Designing a minibinder against a Corynebacterium TM2 domain-containing protein

How does a small protein grip a surface made largely of aromatic and aliphatic side chains, with a glycine-rich loop and a few basic residues among them? That is the problem posed by this site on a TM2 domain-containing protein from Corynebacterium. The structures here are computed, so read every effect on binding as a prediction rather than a measurement.

Target sequence: MTNPYSNQQQQVDPAVLQRAQMQYDDRKKNQTVMWLLWLFLGYIGAHRYYLGNTGYAIGMTLTLGGLGMWALIDAFLINKAYARKNDEIRHRVFAENGVANM

The starting binder has 86 residues and four helices: GLSKFAKALLAIIELLKDEDADEDEYSKAMIKQSPILPKEMSEEIFEKQKDFKIEIAKNAGYYDDDELREKIIDFLETLVEIEANQ

Predicted starting complex, target first:
Amino acid sequence: MTNPYSNQQQQVDPAVLQRAQMQYDDRKKNQTVMWLLWLFLGYIGAHRYYLGNTGYAIGMTLTLGGLGMWALIDAFLINKAYARKNDEIRHRVFAENGVANM
Amino acid sequence: GLSKFAKALLAIIELLKDEDADEDEYSKAMIKQSPILPKEMSEEIFEKQKDFKIEIAKNAGYYDDDELREKIIDFLETLVEIEANQ
């Protein structure tokens, strides 16, 4: 049976969604890795480099994170940054597979 | 007068209490304060900071962001008290 029900407004082929989801799962950032980078290398902003927040991370590197104080402050900000980065990755992956942001 | 270290901590606490502050404001504030904080940090405060970070790391993926902010504010207020009692 052909799939005549694909349309531009509402429906996305389930096979396309599954492929996009699998690609996203492969590319998304790992939260545990982020927190380990924060703990061991947070003073140079390693967790921020991992998230692609390069300007922010350069500031941490150049100041040595105030010997950890900047990393300490960053602790309540980086879960949101993590979520924002993965939302960006999800949007990009789904767009590459022809899925409009609905 | 308050020491430079205590003033730096109070500025950071004020920033943490500002719900409208974005990451650019945090970055600017920390660049300004970061050279002051290590120069003036006592050994006691340095060790307390390290212990607190370990505690956060053990539980950080499970804390709500508001819980983390409150814990950090409380910790910094403790450091201000330690500094003020010198």

Each variant changes the binder and is compared with the parent, the best design so far. Only an advantageous variant replaces the parent.

Variant 1. Changing methionine 30 to lysine, glutamine 49 to alanine and leucine 76 to phenylalanine is predicted to be damaging. In helix 2, Lys30 keeps the target's Trp70 but trades Ile73 for Tyr56, Gly59 and Met60. In helix 3, Ala49 cannot make glutamine's hydrogen bonds to the target backbone at Leu67 and Met69. These losses may outweigh the new helix 4 phenylalanine's contact with target Leu72 and Ile73, but no change is isolated.

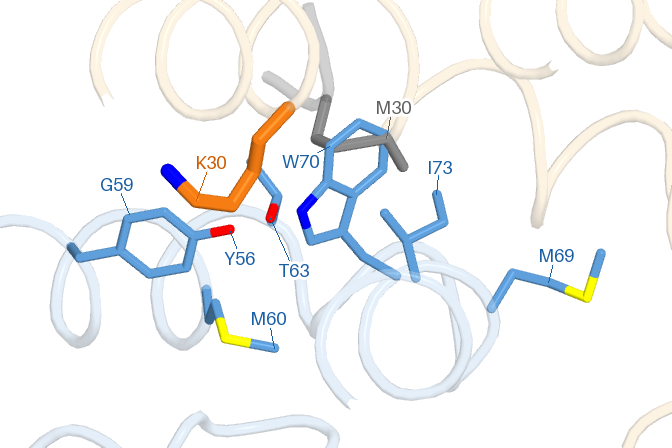
Methionine 30 to lysine near target Tyr56, Trp70 and Ile73, with the old side chain gray, the new one orange and target residues blue. Throughout, dashed lines are the polar contacts of just the one model drawn; the text counts only contacts that most of the models share.

Variant 2. On its own, methionine 30 to glutamate is predicted to be damaging. Glu30 retains the target's Trp70 and hydrogen-bonds to its Met60 backbone, but leaves Ile73. Placing a charge on this nonpolar patch probably costs more in lost water than the hydrogen bond repays.

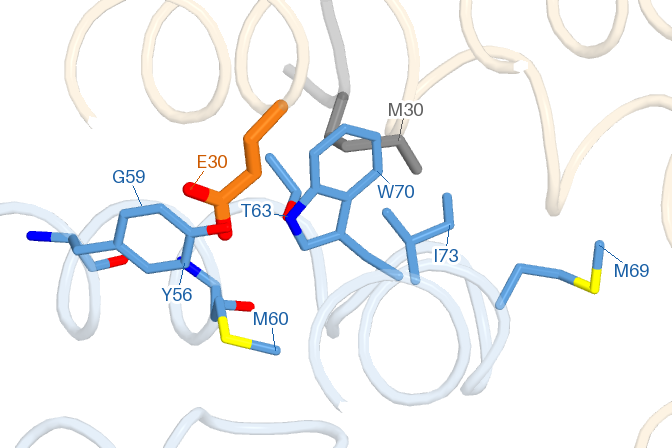
Methionine 30 to glutamate, with target Met60, Trp70 and Ile73.

Variant 3. Phenylalanine 46 to tryptophan is predicted to be tolerated, with no clear gain. Either ring at this helix 3 position only grazes the target's Leu67, so the extra bulk seems to find little to cover.

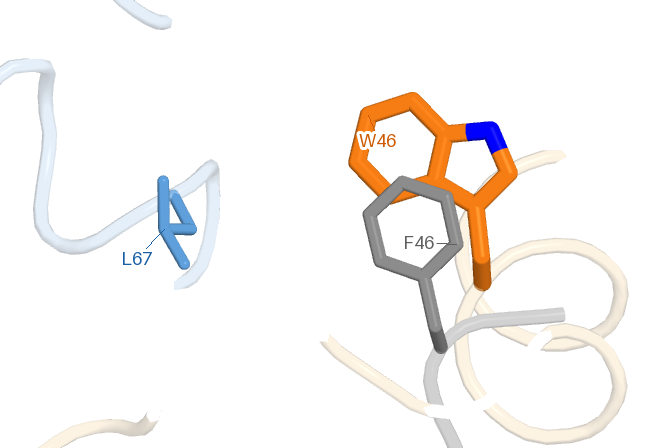
Phenylalanine 46 to tryptophan, beside target Leu67.

Variant 4. For isoleucine 56 to leucine, the prediction is neutral. Both isomers lie against the target's Trp38 from helix 3, suggesting that the position of the branch matters little.

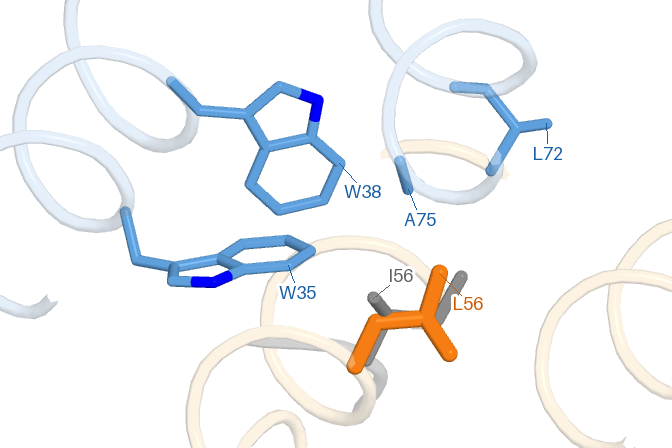
Isoleucine 56 to leucine, with target Trp35, Trp38 and Leu72.

Variant 5. Together, leucine 16 to phenylalanine, isoleucine 31 to valine and phenylalanine 52 to leucine are predicted to be severely damaging. The smaller Val31 and Leu52 still meet the target's Trp70 and Leu72, respectively. In helix 1, Phe16 adds target Ile73 to its contact with target Phe76, while the binder's Tyr26 loses both. The new ring may crowd out the tyrosine, though the other changes could also be responsible.

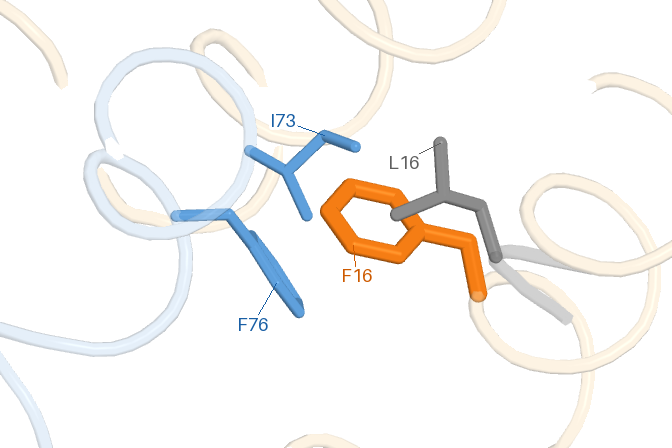
Leucine 16 to phenylalanine, with target Ile73 and Phe76.

Variant 6. Alanine 60 to histidine is predicted to be advantageous. Alanine in helix 3 offers the target's Trp35 only a methyl group, whereas histidine both rests against it and forms a hydrogen bond. A polar ring plausibly suits tryptophan, with its flat face and NH donor. His60 is carried forward in the new parent.

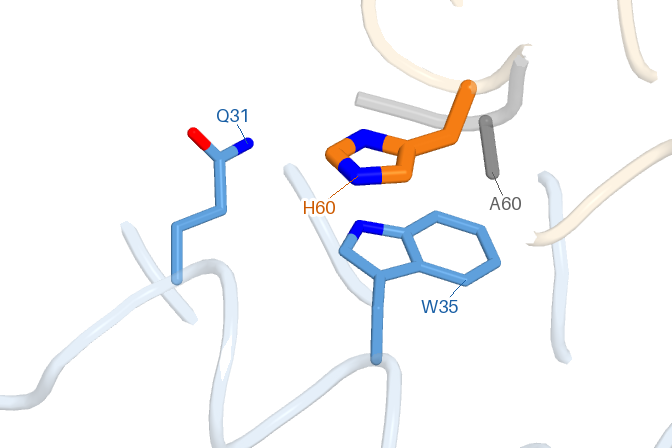
Alanine 60 to histidine, with target Gln31 and Trp35.

Variant 7. Replacing leucine 79 with glutamine leaves predicted binding about the same. The helix 4 leucine just brushes the target's Met69, and glutamine makes no lasting contact, so there was probably little to lose.

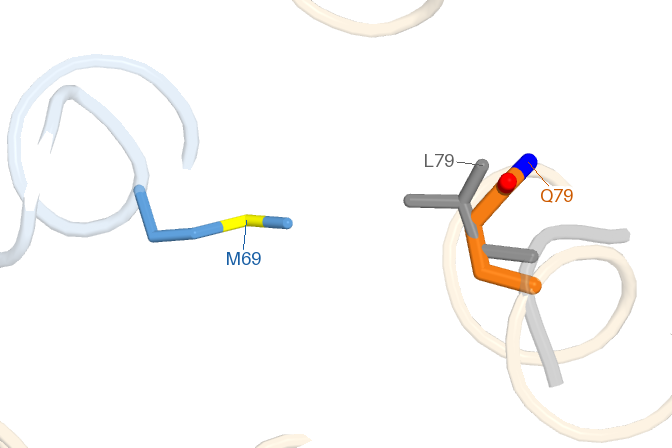
Leucine 79 to glutamine, near target Met69.

Variant 8. The combination of leucine 37 to tryptophan, proline 38 to glutamate and lysine 53 to leucine is predicted to be tolerated. In helix 2, Trp37 stays on the target's Met69, and Glu38 keeps Leu67 but loses Gly66. In helix 3, Leu53 retains target Trp38 and Leu72 without lysine's hydrogen bond to the Gly68 backbone. Each change may be minor, or their effects may cancel.

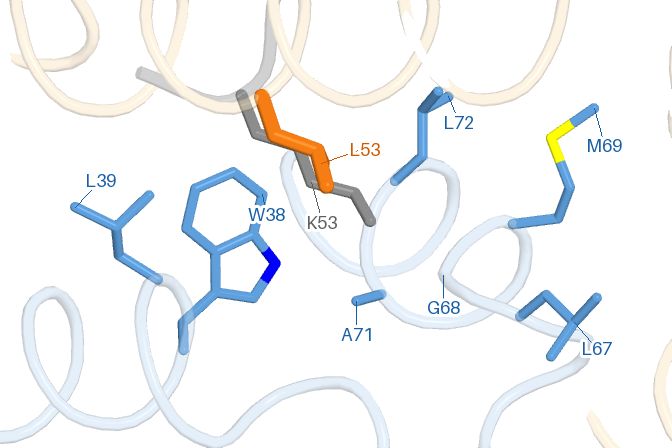
Lysine 53 to leucine, with target Trp38, Gly68 and Leu72.

Variant 9. Methionine 30 to phenylalanine, isoleucine 56 to valine and phenylalanine 75 to histidine are jointly predicted to be damaging. Phe30 covers the target's Met69, Trp70 and now Ile73, but the binder's Leu37 and Met41 lose Met69. Val56 keeps target Trp35 and Trp38, while His75 in helix 4 largely withdraws from target Leu72. A rigid ring at 30 or a polar one at 75 could each disturb the fit.

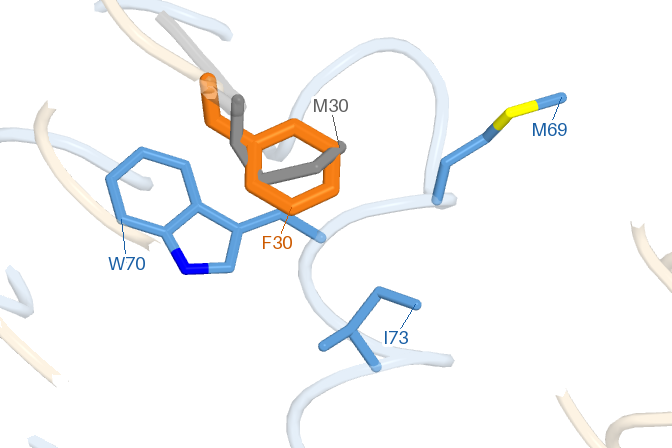
Methionine 30 to phenylalanine, with target Met69, Trp70 and Ile73.

Variant 10. Lysine 53 to glutamine is predicted to be tolerated. Gln53 keeps the target's Trp38 but gives up Leu72 and the hydrogen bond to Gly68. As with leucine here, neither that bond nor the positive charge appears essential.

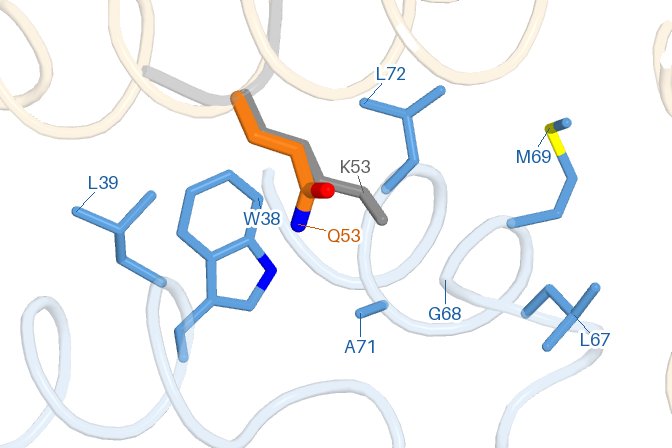
Lysine 53 to glutamine, with target Trp38, Gly68 and Leu72.

Variant 11. Made together, glutamine 49 to methionine, alanine 57 to histidine and leucine 76 to phenylalanine are predicted to be advantageous. Met49 exchanges a hydrogen bond to the target's Leu67 backbone for broader contact across Gly68, Met69 and Leu72. His57 in helix 3 adds target Trp35 to Trp38 and Leu39. The binder's Phe76 settles onto target Met69, Leu72 and Ile73, which leucine hardly reached. Fuller burial of nonpolar surface is a likely explanation, but credit cannot be divided, and this phenylalanine also appeared in damaging variant 1. All three changes enter the parent.

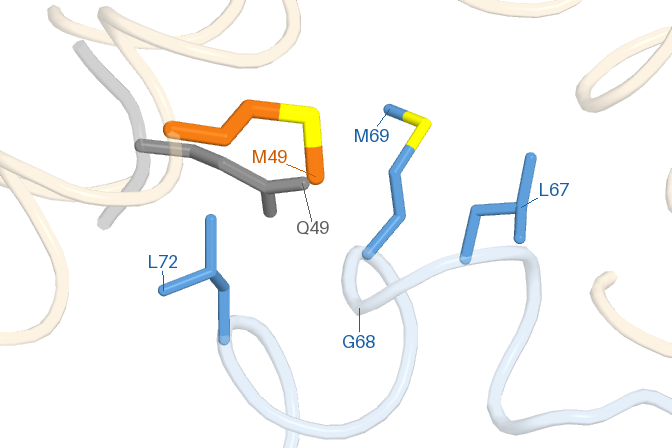
Glutamine 49 to methionine, with target Leu67, Gly68, Met69 and Leu72.

Variant 12. Leucine 16 to phenylalanine, glutamate 23 to arginine and aspartate 65 to asparagine are predicted to be highly damaging as a set. Glu23 in helix 2 forms salt bridges with the target's Arg48 and Arg84; arginine removes them and puts a like charge beside Arg48. Asn65 in helix 4 shifts from target Lys80 to target Phe76, and Phe16 keeps leucine's partners. Charge reversal is the natural suspect, but Phe16 was also present in the large setback of variant 5.

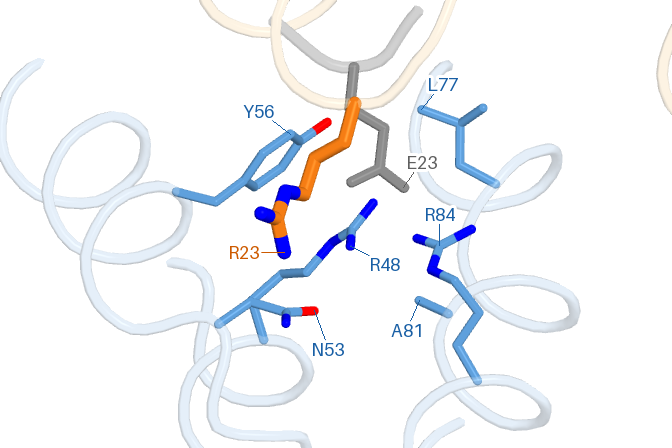
Glutamate 23 to arginine, with target Arg48, Tyr56 and Arg84.

Variant 13. With serine 27 changed to alanine, predicted binding hardly moves. Both small side chains sit in helix 2 against the target's Tyr56 and Trp70, so the hydroxyl seems dispensable.

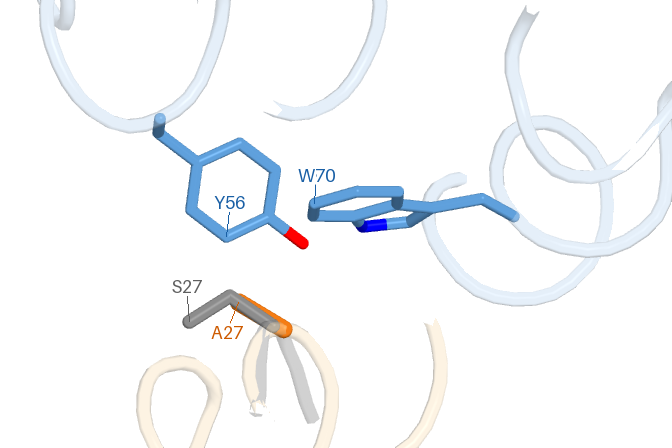
Serine 27 to alanine, with target Tyr56 and Trp70.

Variant 14. Proline 38 to lysine is predicted to be advantageous. Lys38 keeps the target's Leu67 and reaches Gly66, while the binder's Phe46 also closes on Leu67. No salt bridge appears. Removing proline's backbone constraint may help the binder fit this loop, although glutamate here, amid other changes, brought no net gain. The parent now carries Lys38.

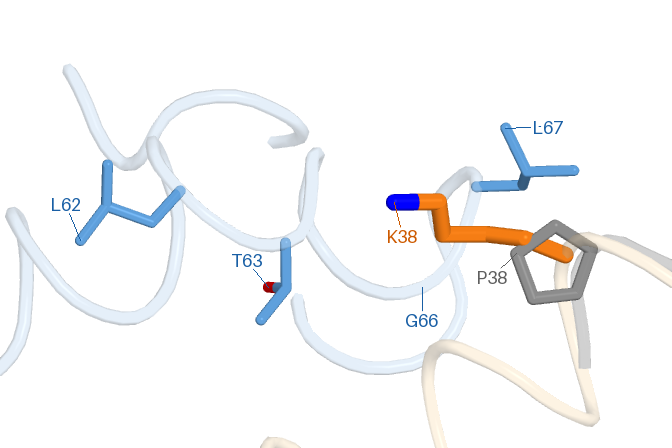
Proline 38 to lysine, with target Thr63, Gly66 and Leu67.

Variant 15. Lysine 38 to threonine is predicted to be tolerated. Thr38 holds the target's Leu67 and loses Gly66. This suggests that lysine's benefit depends on neither its charge nor its reach to Gly66.

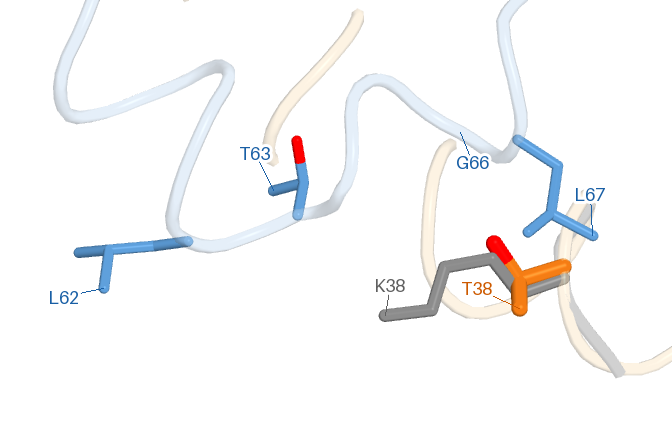
Lysine 38 to threonine, with target Thr63, Gly66 and Leu67.

Variant 16. Methionine 30 to valine, histidine 57 to glutamate and arginine 69 to valine are predicted to be severely damaging in combination. In the parent, these residues cover the target's Met69, Trp70 and Ile73, its Trp35, Trp38 and Leu39, and its Phe76, respectively. The variant cannot be placed reliably on the target, so there are no new contacts to explain the result. Weakening several patches at once is a plausible cause.

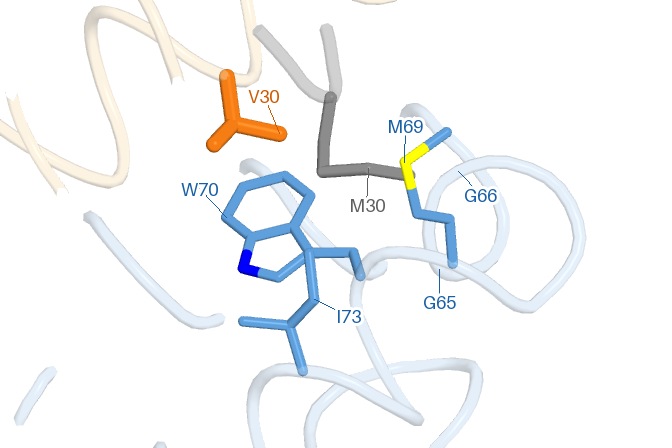
Methionine 30 to valine, with target Met69, Trp70 and Ile73.

Variant 17. Shortening leucine 9 to valine is predicted to be neutral. Either residue reaches the target's Met69 from helix 1, so a smaller nonpolar group apparently suffices.

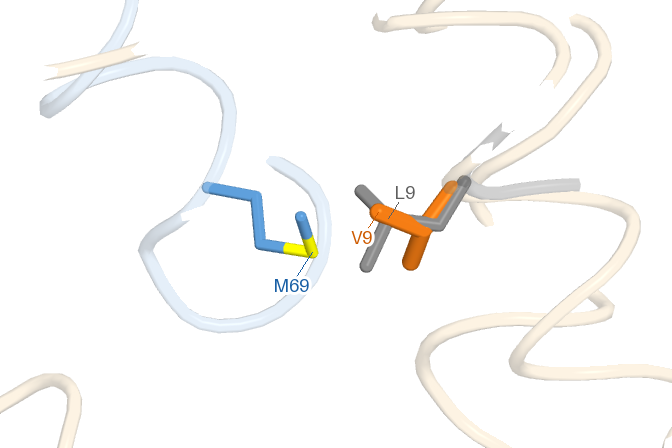
Leucine 9 to valine, beside target Met69.

The best design is variant 14, which carries Lys38, Met49, His57, His60 and Phe76. It is predicted to bind far better than the starting design, and its interface is modeled with confidence.

Final sequence: GLSKFAKALLAIIELLKDEDADEDEYSKAMIKQSPILKKEMSEEIFEKMKDFKIEIHKNHGYYDDDELREKIIDFFETLVEIEANQ

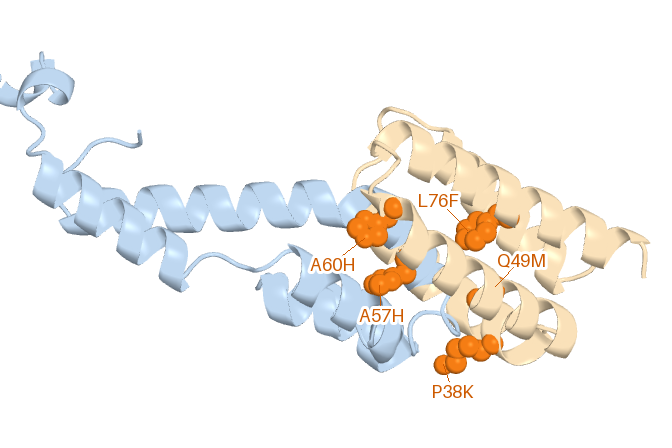
The final complex, with the target pale blue, the binder pale orange and side chains that differ from the start as orange spheres.

The predictions favor broad nonpolar coverage of the target's Met69, Trp70, Leu72, Ile73 and Phe76. The binder supplies it with flexible methionines at 30 and 49, leucine at 16, and aromatic rings at 26, 52, 75 and 76. At the target's Trp35, they favor histidine at binder position 60, although its hydrogen bond does not persist in the final model. His57 extends that cover, with support only as part of a group. Glu23 provides the acidic partner for the target's Arg48 and Arg84, and lysine or threonine at binder position 38 is preferred to proline beside the glycine-rich loop.

Binder positions 9, 27, 46, 53, 56 and 79 accept the single replacements tried. The predictions argue against a charge at 30, where every variant replacing methionine fares worse, though only glutamate is tested alone. On the weaker evidence of combined changes, they also discourage phenylalanine at 16 and a positive charge at 23.